Mutating a nanobody against a NIPSNAP domain-containing protein

The target was a NIPSNAP domain-containing protein from the TACK group of archaea, or possibly one domain of it. Its site combined a helical surface, aromatic residues on a strand, and a proline-rich loop.

Target sequence: MLYIFNFNLKEYKVMEYQKFIKENEKTMVEHAPKGWKYMGTYFYVLGFGPYTAAQFWEISDYADFDTFRNHEDPTWLKLMERSMEFGTPEPTPAWLLREAGDTKITEPKKKP

Starting nanobody, numbered sequentially along the chain: EVQLVESGGGLVQAGGSLRLSCVASGIFSIFIYSAWYRQPPGNERDWVATIYMFFIYYADSVKGRFTVSRDNAKNTLYLQMNSLEPEDTATYYCWDAFANIWGQGTLVTVSS

Here is the predicted structure of the unmutated complex.
Amino acid sequence: MLYIFNFNLKEYKVMEYQKFIKENEKTMVEHAPKGWKYMGTYFYVLGFGPYTAAQFWEISDYADFDTFRNHEDPTWLKLMERSMEFGTPEPTPAWLLREAGDTKITEPKKKP
Amino acid sequence: EVQLVESGGGLVQAGGSLRLSCVASGIFSIFIYSAWYRQPPGNERDWVATIYMFFIYYADSVKGRFTVSRDNAKNTLYLQMNSLEPEDTATYYCWDAFANIWGQGTLVTVSS
Repeated sequence: MLYIFNFNLKEYKVMEYQKFIKENEKTMVEHAPKGWKYMGTYFYVLGFGPYTAAQFWEISDYADFDTFRNHEDPTWLKLMERSMEFGTPEPTPAWLLREAGDTKITEPKKKP
Repeated sequence: EVQLVESGGGLVQAGGSLRLSCVASGIFSIFIYSAWYRQPPGNERDWVATIYMFFIYYADSVKGRFTVSRDNAKNTLYLQMNSLEPEDTATYYCWDAFANIWGQGTLVTVSS
């Protein structure tokens, strides 16, 4: 599943945020919650609603949200706190997508 | 389905306190990225506070008077409101960015 974290940056903070991501992205990935695969940070050029940026993360199932909620790694928490300083404090909706066209899982027929 | 239910509203005199609760029900954990909003009678919905992971942000009008907390074990988000003023009269809503869902609201009336 693809989790899309939309957010708005404070006026004149786009370049500073891009620098922050460039400098800290590797550390963020190394300290991220288990099961959360970073897919990238993007700035909206033309878009859906009034957002400045989005981060894309891949997860496997809903249990990964419990892992996220309970992730108390000090380096991760400090990076998230610093990241939020670039953004406006009013939240934006996130999106959770699954791949379209997932095929059925075919299992071998069990013999009695 | 995820559902949010607010409670704890009521009539209180100016200078008083109330604690609002927002209880989440559903198949997975939430309140990773959530907010309190309020809608004064005859007005548009205003942002009150945001919780993101362990970080909490407030609108200027409520800083120092309102406190957000979360109990992950109970899937409950709280809004402690102190030093209430007549302008705090509103229907209070919780909102979750992940599920993009609103509660039904709880009415707070602050009398002069």

At the start, CDR1 and CDR2 met the target's helices, while CDR3 and the framework helped enclose the target loop from P89 to A94. All structures and binding outcomes here were predicted, and none was measured. Each mutant was built on the best design so far, the parent, and compared with it.

1. S29G/Y52F changed a CDR1 serine that grazed target F65, D66 and R69, and a CDR2 tyrosine lying against target F5 and M84. The pair was predicted to improve binding, and this mutant became the parent. The glycine backbone hydrogen-bonded to target D66, and the phenylalanine kept M84. The new bond may have helped, though neither mutation was tested alone.

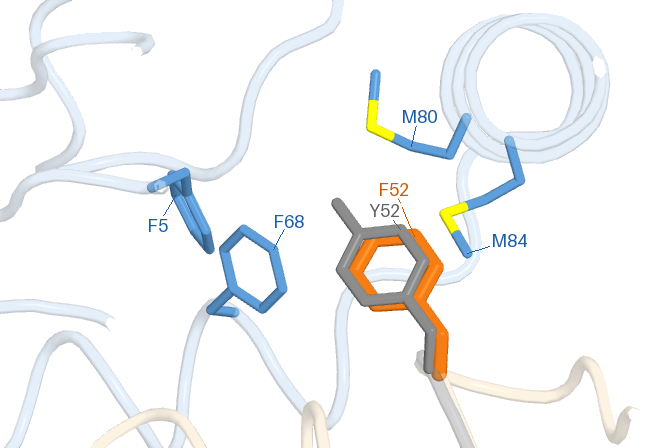
Y52F beside target F5, F68, M80 and M84, with the old side chain gray, the new one orange and target residues blue. Only one of the repeated predictions is pictured each time, with dashes for its possible hydrogen bonds; only those that persist from model to model count as bonds in the text.

2. I30F replaced a CDR1 isoleucine whose backbone hydrogen-bonded to target R69. Predicted binding was about the same, and the parent stayed. Phenylalanine kept that bond but added no contact, perhaps leaving its ring with little to contribute, and binder G29 lost its bond to target D66.

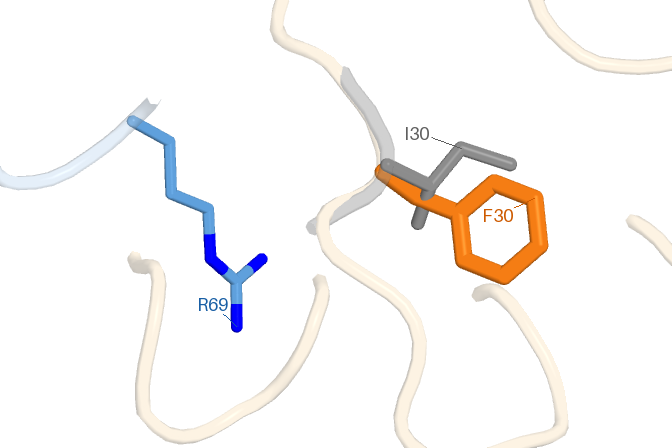
I30F beside target R69.

3. M53N/A97H/F98L altered CDR2 and CDR3. The methionine had touched target F68, W76 and M80, the alanine had paired backbones with target A94, and the phenylalanine had met target Y3, F65 and L96. The modelled interface improved, and all three mutations were carried forward. Histidine kept the backbone pairing, rested against target Y3 and A94, and hydrogen-bonded to Y3. The asparagine and leucine both gave up contacts, so histidine was a plausible but unproven source of the gain.

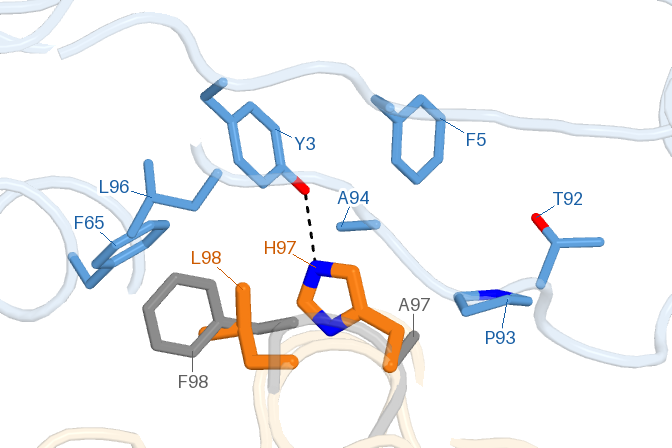
A97H and F98L with target Y3, F65, A94 and L96.

4. F55Y added a hydroxyl to a CDR2 ring resting on target L77, M80 and E81. Expected binding hardly moved, so the parent was kept. Tyrosine hydrogen-bonded to the backbone of target L77 but lost M80, possibly an even trade.

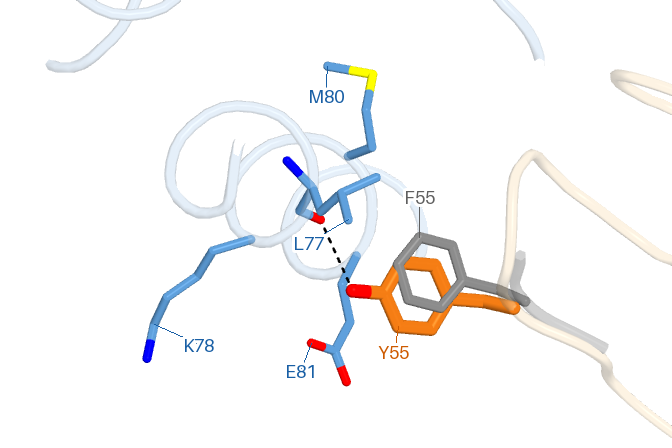
F55Y with target L77, M80 and E81.

5. S34V/Y57F changed a CDR1 serine that skimmed target P91 and a CDR2 tyrosine against target M84. This mutant was expected to be a weaker binder and was dropped. Valine made no lasting target contact, phenylalanine added target P89, and binder H97 lost its packing against target Y3. These mixed changes gave no clear explanation.

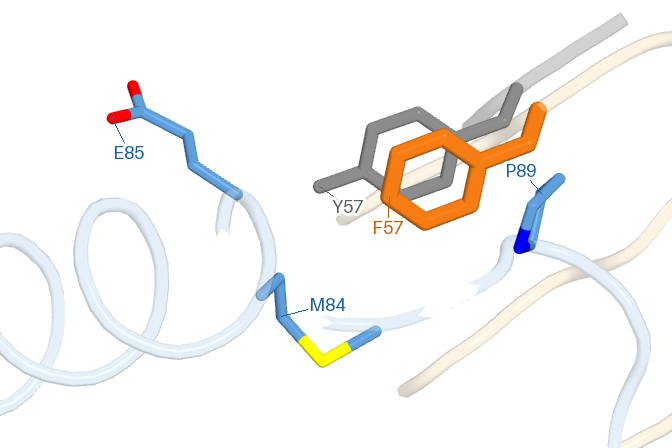
Y57F with target M84, E85 and P89.

6. I32L/F55L replaced a CDR1 isoleucine nestled against target F65, F68 and R69, and the ring on target L77, M80 and E81. The pair was computed to be roughly neutral and was not adopted. Binder L32 lost target F65, and binder L55 touched target E81 and M84. New packing between binder F52 and target F68 may have offset the losses.

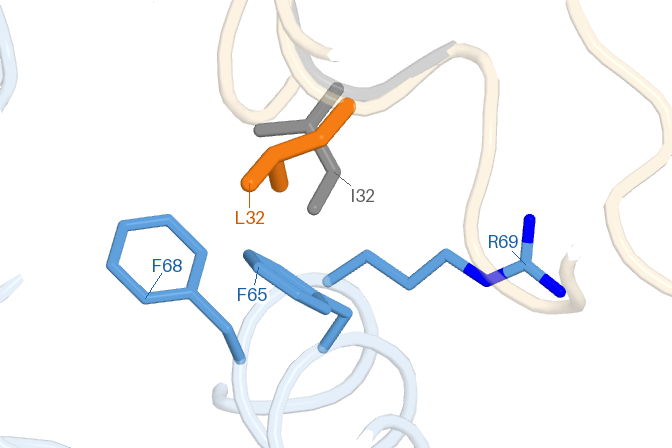
I32L with target F65, F68 and R69.

7. L98Y put a ring in place of the CDR3 leucine touching target Y3 and F65. It was predicted to impair binding, and leucine stayed. Tyrosine kept target F65 and reached L96 but lost Y3, suggesting that the larger, more polar side chain fitted this aromatic patch less well.

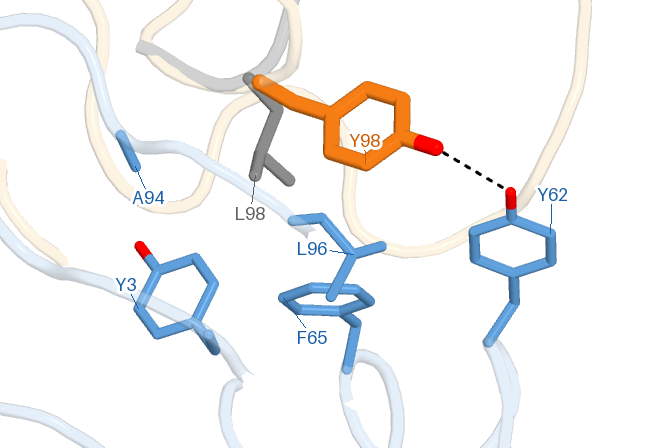
L98Y with target Y3, F65 and L96.

8. N53G/F54E changed CDR2 neighbors, an asparagine lightly touching target F68, R69 and L77, and a phenylalanine against target E72 and L77. The modelled interface deteriorated, and the parent stood. Glycine held no contact, and glutamate only brushed target L77. Lost ring packing, a negative charge near target E72 or a looser loop could each have contributed.

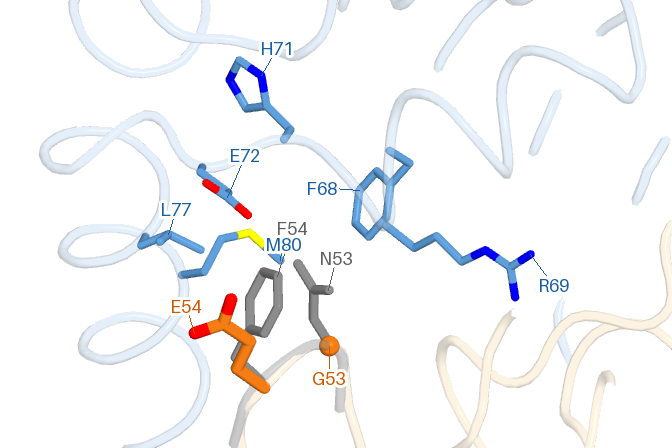
F54E and N53G with target F68, R69, E72 and L77.

9. I30K/S34M replaced the isoleucine, which in this parent lay against target F65 and R69, and the serine near target P91. The combination was computed to be unfavorable and was discarded. Lysine exchanged its predecessor's contacts for a salt bridge to target D66, while methionine found no stable partner. Exposed salt bridges compete with water, so this one may have repaid little, though the methionine could also have been responsible.

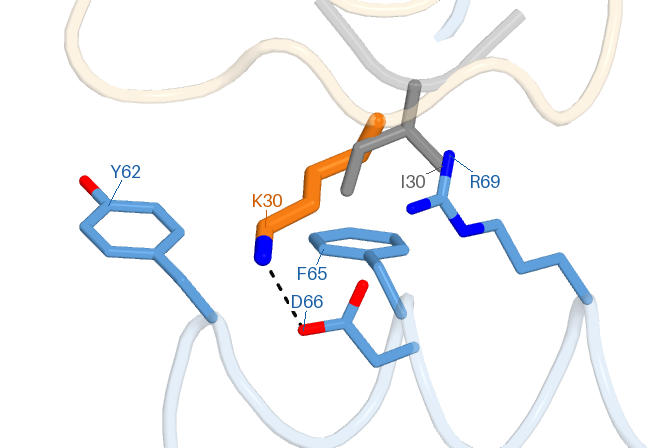
I30K with target F65, D66 and R69.

10. S34T/L98M/N100M changed that same serine, the leucine on target Y3 and F65, and a CDR3 asparagine against target P93. The mutant was expected to be a much weaker binder and was set aside. Threonine had no consistent contact, binder M98 lost target Y3, and binder M100 kept target P93. Those modest shifts did not account for so large a decline.

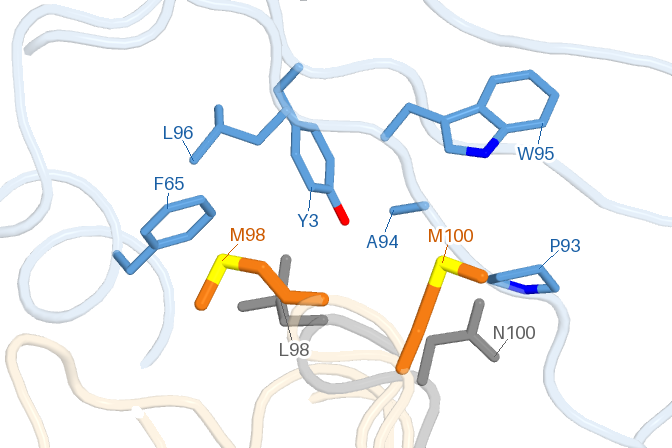
L98M and N100M with target Y3, F65 and P93.

11. T50I/F52M/F55H reworked CDR2. The threonine had touched target P91 and hydrogen-bonded to the backbone of P89, while the two rings together covered target F5, L77, M80, E81 and M84. The modelled interface deteriorated sharply, and none of the mutations was kept. Isoleucine lay along the target loop without the hydrogen bond, and the other replacements gave up target L77 and M80. Losing polar and aromatic contacts together probably added up.

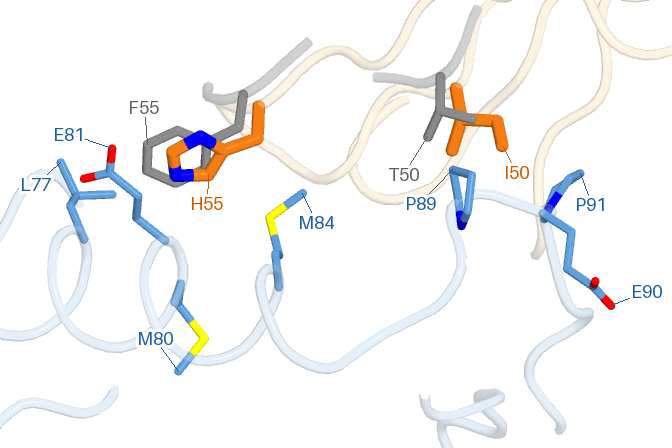
F55H and T50I with target L77, E81, M84, P89 and P91.

12. N53W/H97L replaced the asparagine near target F68, R69 and L77, and the histidine bonded to target Y3 and A94. This was predicted to impair binding severely, so the parent remained. The nanobody could no longer be placed reliably on the target, leaving its contacts unknown. Crowding by tryptophan and leucine's lack of a hydrogen-bonding side chain were both possible causes.

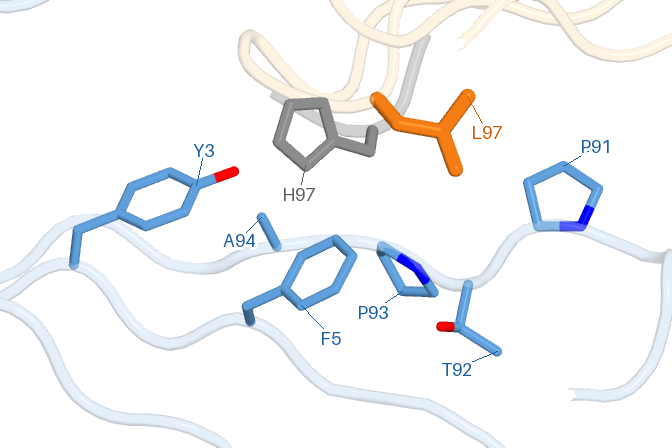
H97L with target Y3, F5, P93 and A94.

13. I30L moved the branch point of the side chain on target F65 and R69. Computed binding was essentially unchanged, and isoleucine stayed. Leucine made only glancing contact with target R69, which suggested that the isoleucine's contacts had been worth little.

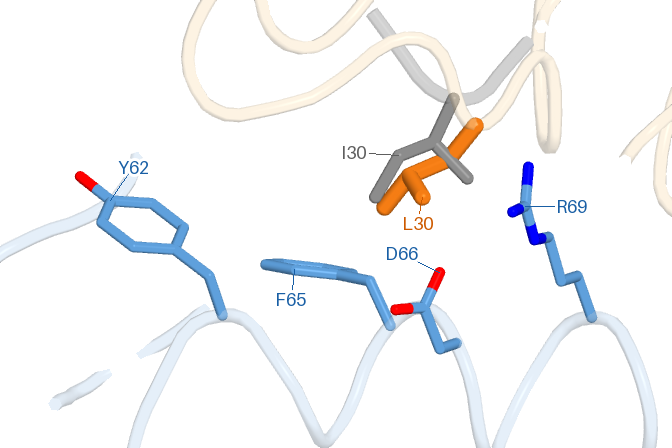
I30L with target F65, D66 and R69.

14. Y33D replaced a CDR1 tyrosine spanning target F5 and P91. The mutation was computed to be unfavorable and was not retained. Aspartate scarcely reached target F5 and lost P91, probably because it was too short and too polar for this hydrophobic surface.

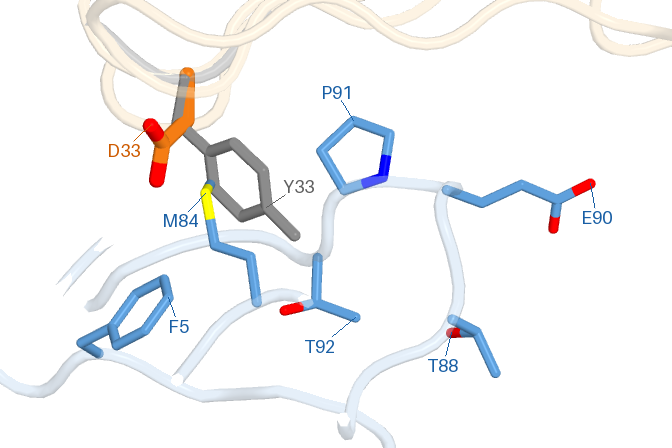
Y33D with target F5, M84 and P91.

15. I30F was made on the current parent, where the isoleucine touched target F65 and R69 and its backbone bonded to R69. The mutant was expected to be a stronger binder and became the parent. The ring spread across target F65, D66 and R69, although the backbone bond disappeared. It had found no such packing in mutant 2, so the mutations adopted in between may have changed how CDR1 sat.

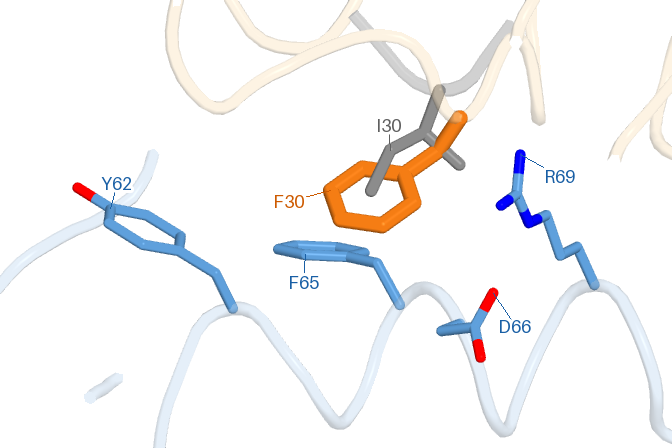
I30F with target Y62, F65, D66 and R69.

16. F30K exchanged that ring on target F65, D66 and R69 for a flexible cation. The change was predicted to impair binding, and phenylalanine stayed. Lysine formed a salt bridge with target D66 and regained the backbone bond, but lost target F65 and brought its charge close to R69. Repulsion and lost packing likely outweighed the gains.

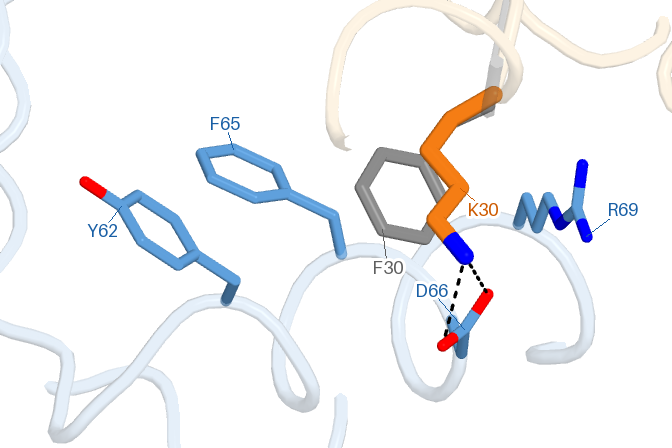
F30K with target F65, D66 and R69.

17. F30L/N100P changed the same ring and the asparagine on target P93. The modelled interface deteriorated, leaving the parent in place. Leucine touched target F65 and R69 but not D66, and proline kept target P93. Reduced coverage of the helix or proline's constraint on CDR3 might have been the cost.

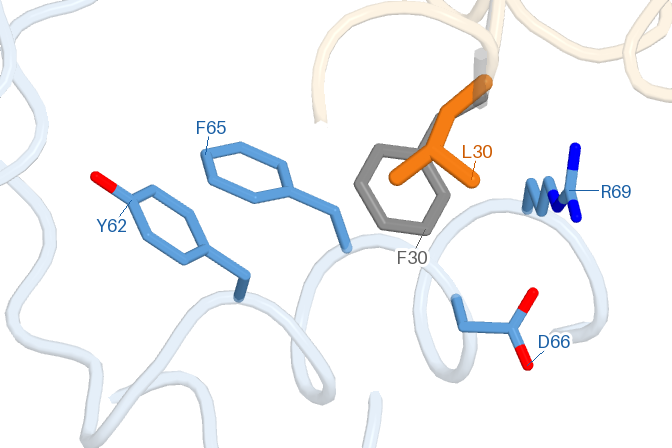
F30L with target Y62, F65, D66 and R69.

18. F30L/F55L replaced two rings, one on target F65, D66 and R69 and the other on target L77, M80 and E81. A weaker binder was expected, and the mutant was dropped. Binder L30 again missed target D66, and binder L55 retained only target E81. The smaller side chains probably buried less surface, though their effects were not separated.

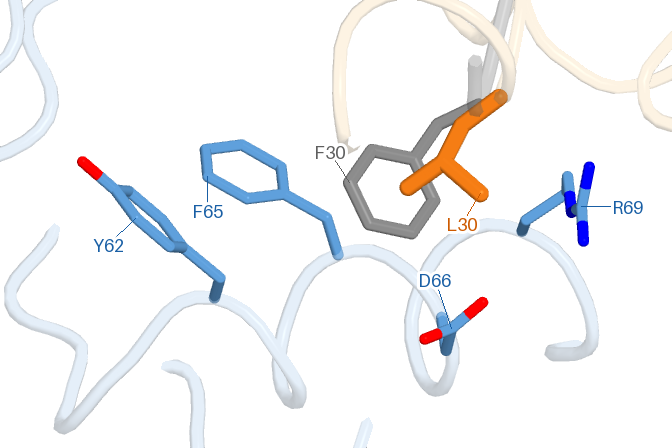
F30L beside target F65, D66 and R69.

19. I32W/F54R/F55L changed the isoleucine on target F65, F68 and R69, and the adjacent rings covering target E72, L77, M80 and E81. Together they were computed to be unfavorable, and the parent was retained. Arginine formed a salt bridge with target E81, and leucine met E81 and M84. Tryptophan kept only target F68, while binder F30 lost target F65 and D66, hinting that the added bulk had displaced CDR1.

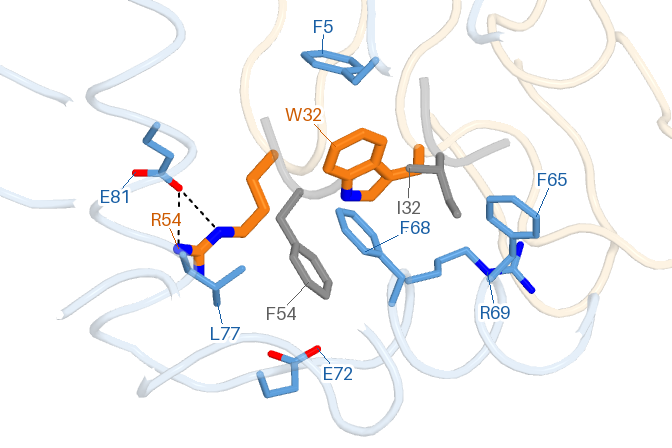
I32W and F54R with target F65, F68, L77 and E81.

The best design was mutant 15, which carried S29G/I30F/Y52F/M53N/A97H/F98L. It was expected to be a much stronger binder than the starting nanobody, and its interface was predicted with confidence.

Final sequence: EVQLVESGGGLVQAGGSLRLSCVASGIFGFFIYSAWYRQPPGNERDWVATIFNFFIYYADSVKGRFTVSRDNAKNTLYLQMNSLEPEDTATYYCWDHLANIWGQGTLVTVSS

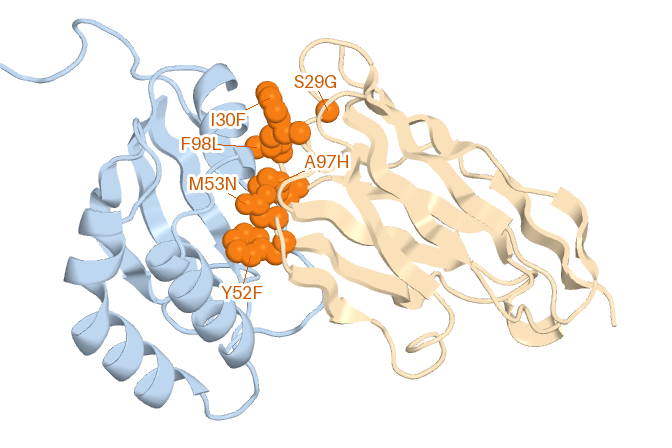
The final complex, with the target pale blue, the binder pale orange and side chains that differ from the start as orange spheres.

So what did this target want? Over its helices, the predictions favored broad hydrophobic coverage: binder F30 and a compact aliphatic residue at 32 around target F65 and R69, and rings at binder 52, 54 and 55 around target L77, M80 and M84. Position 55 also accepted tyrosine and, in one pairing, leucine. Toward the strand and loop, they favored an aromatic at binder 33 between target F5 and P91, and binder H97 and L98 beside target Y3, a pair adopted together with the small, polar N53. Binder Y37 and T50 supplied hydrogen bonds to the target loop, while binder W47 and W95 lay against it, though none of these was tested alone.

The predictions argued against replacing interface rings with charged residues, even when a salt bridge formed, and against tyrosine at binder 98. Tryptophan at 32 or 53 and replacements for binder S34 also called for caution, although they were only tried alongside other mutations.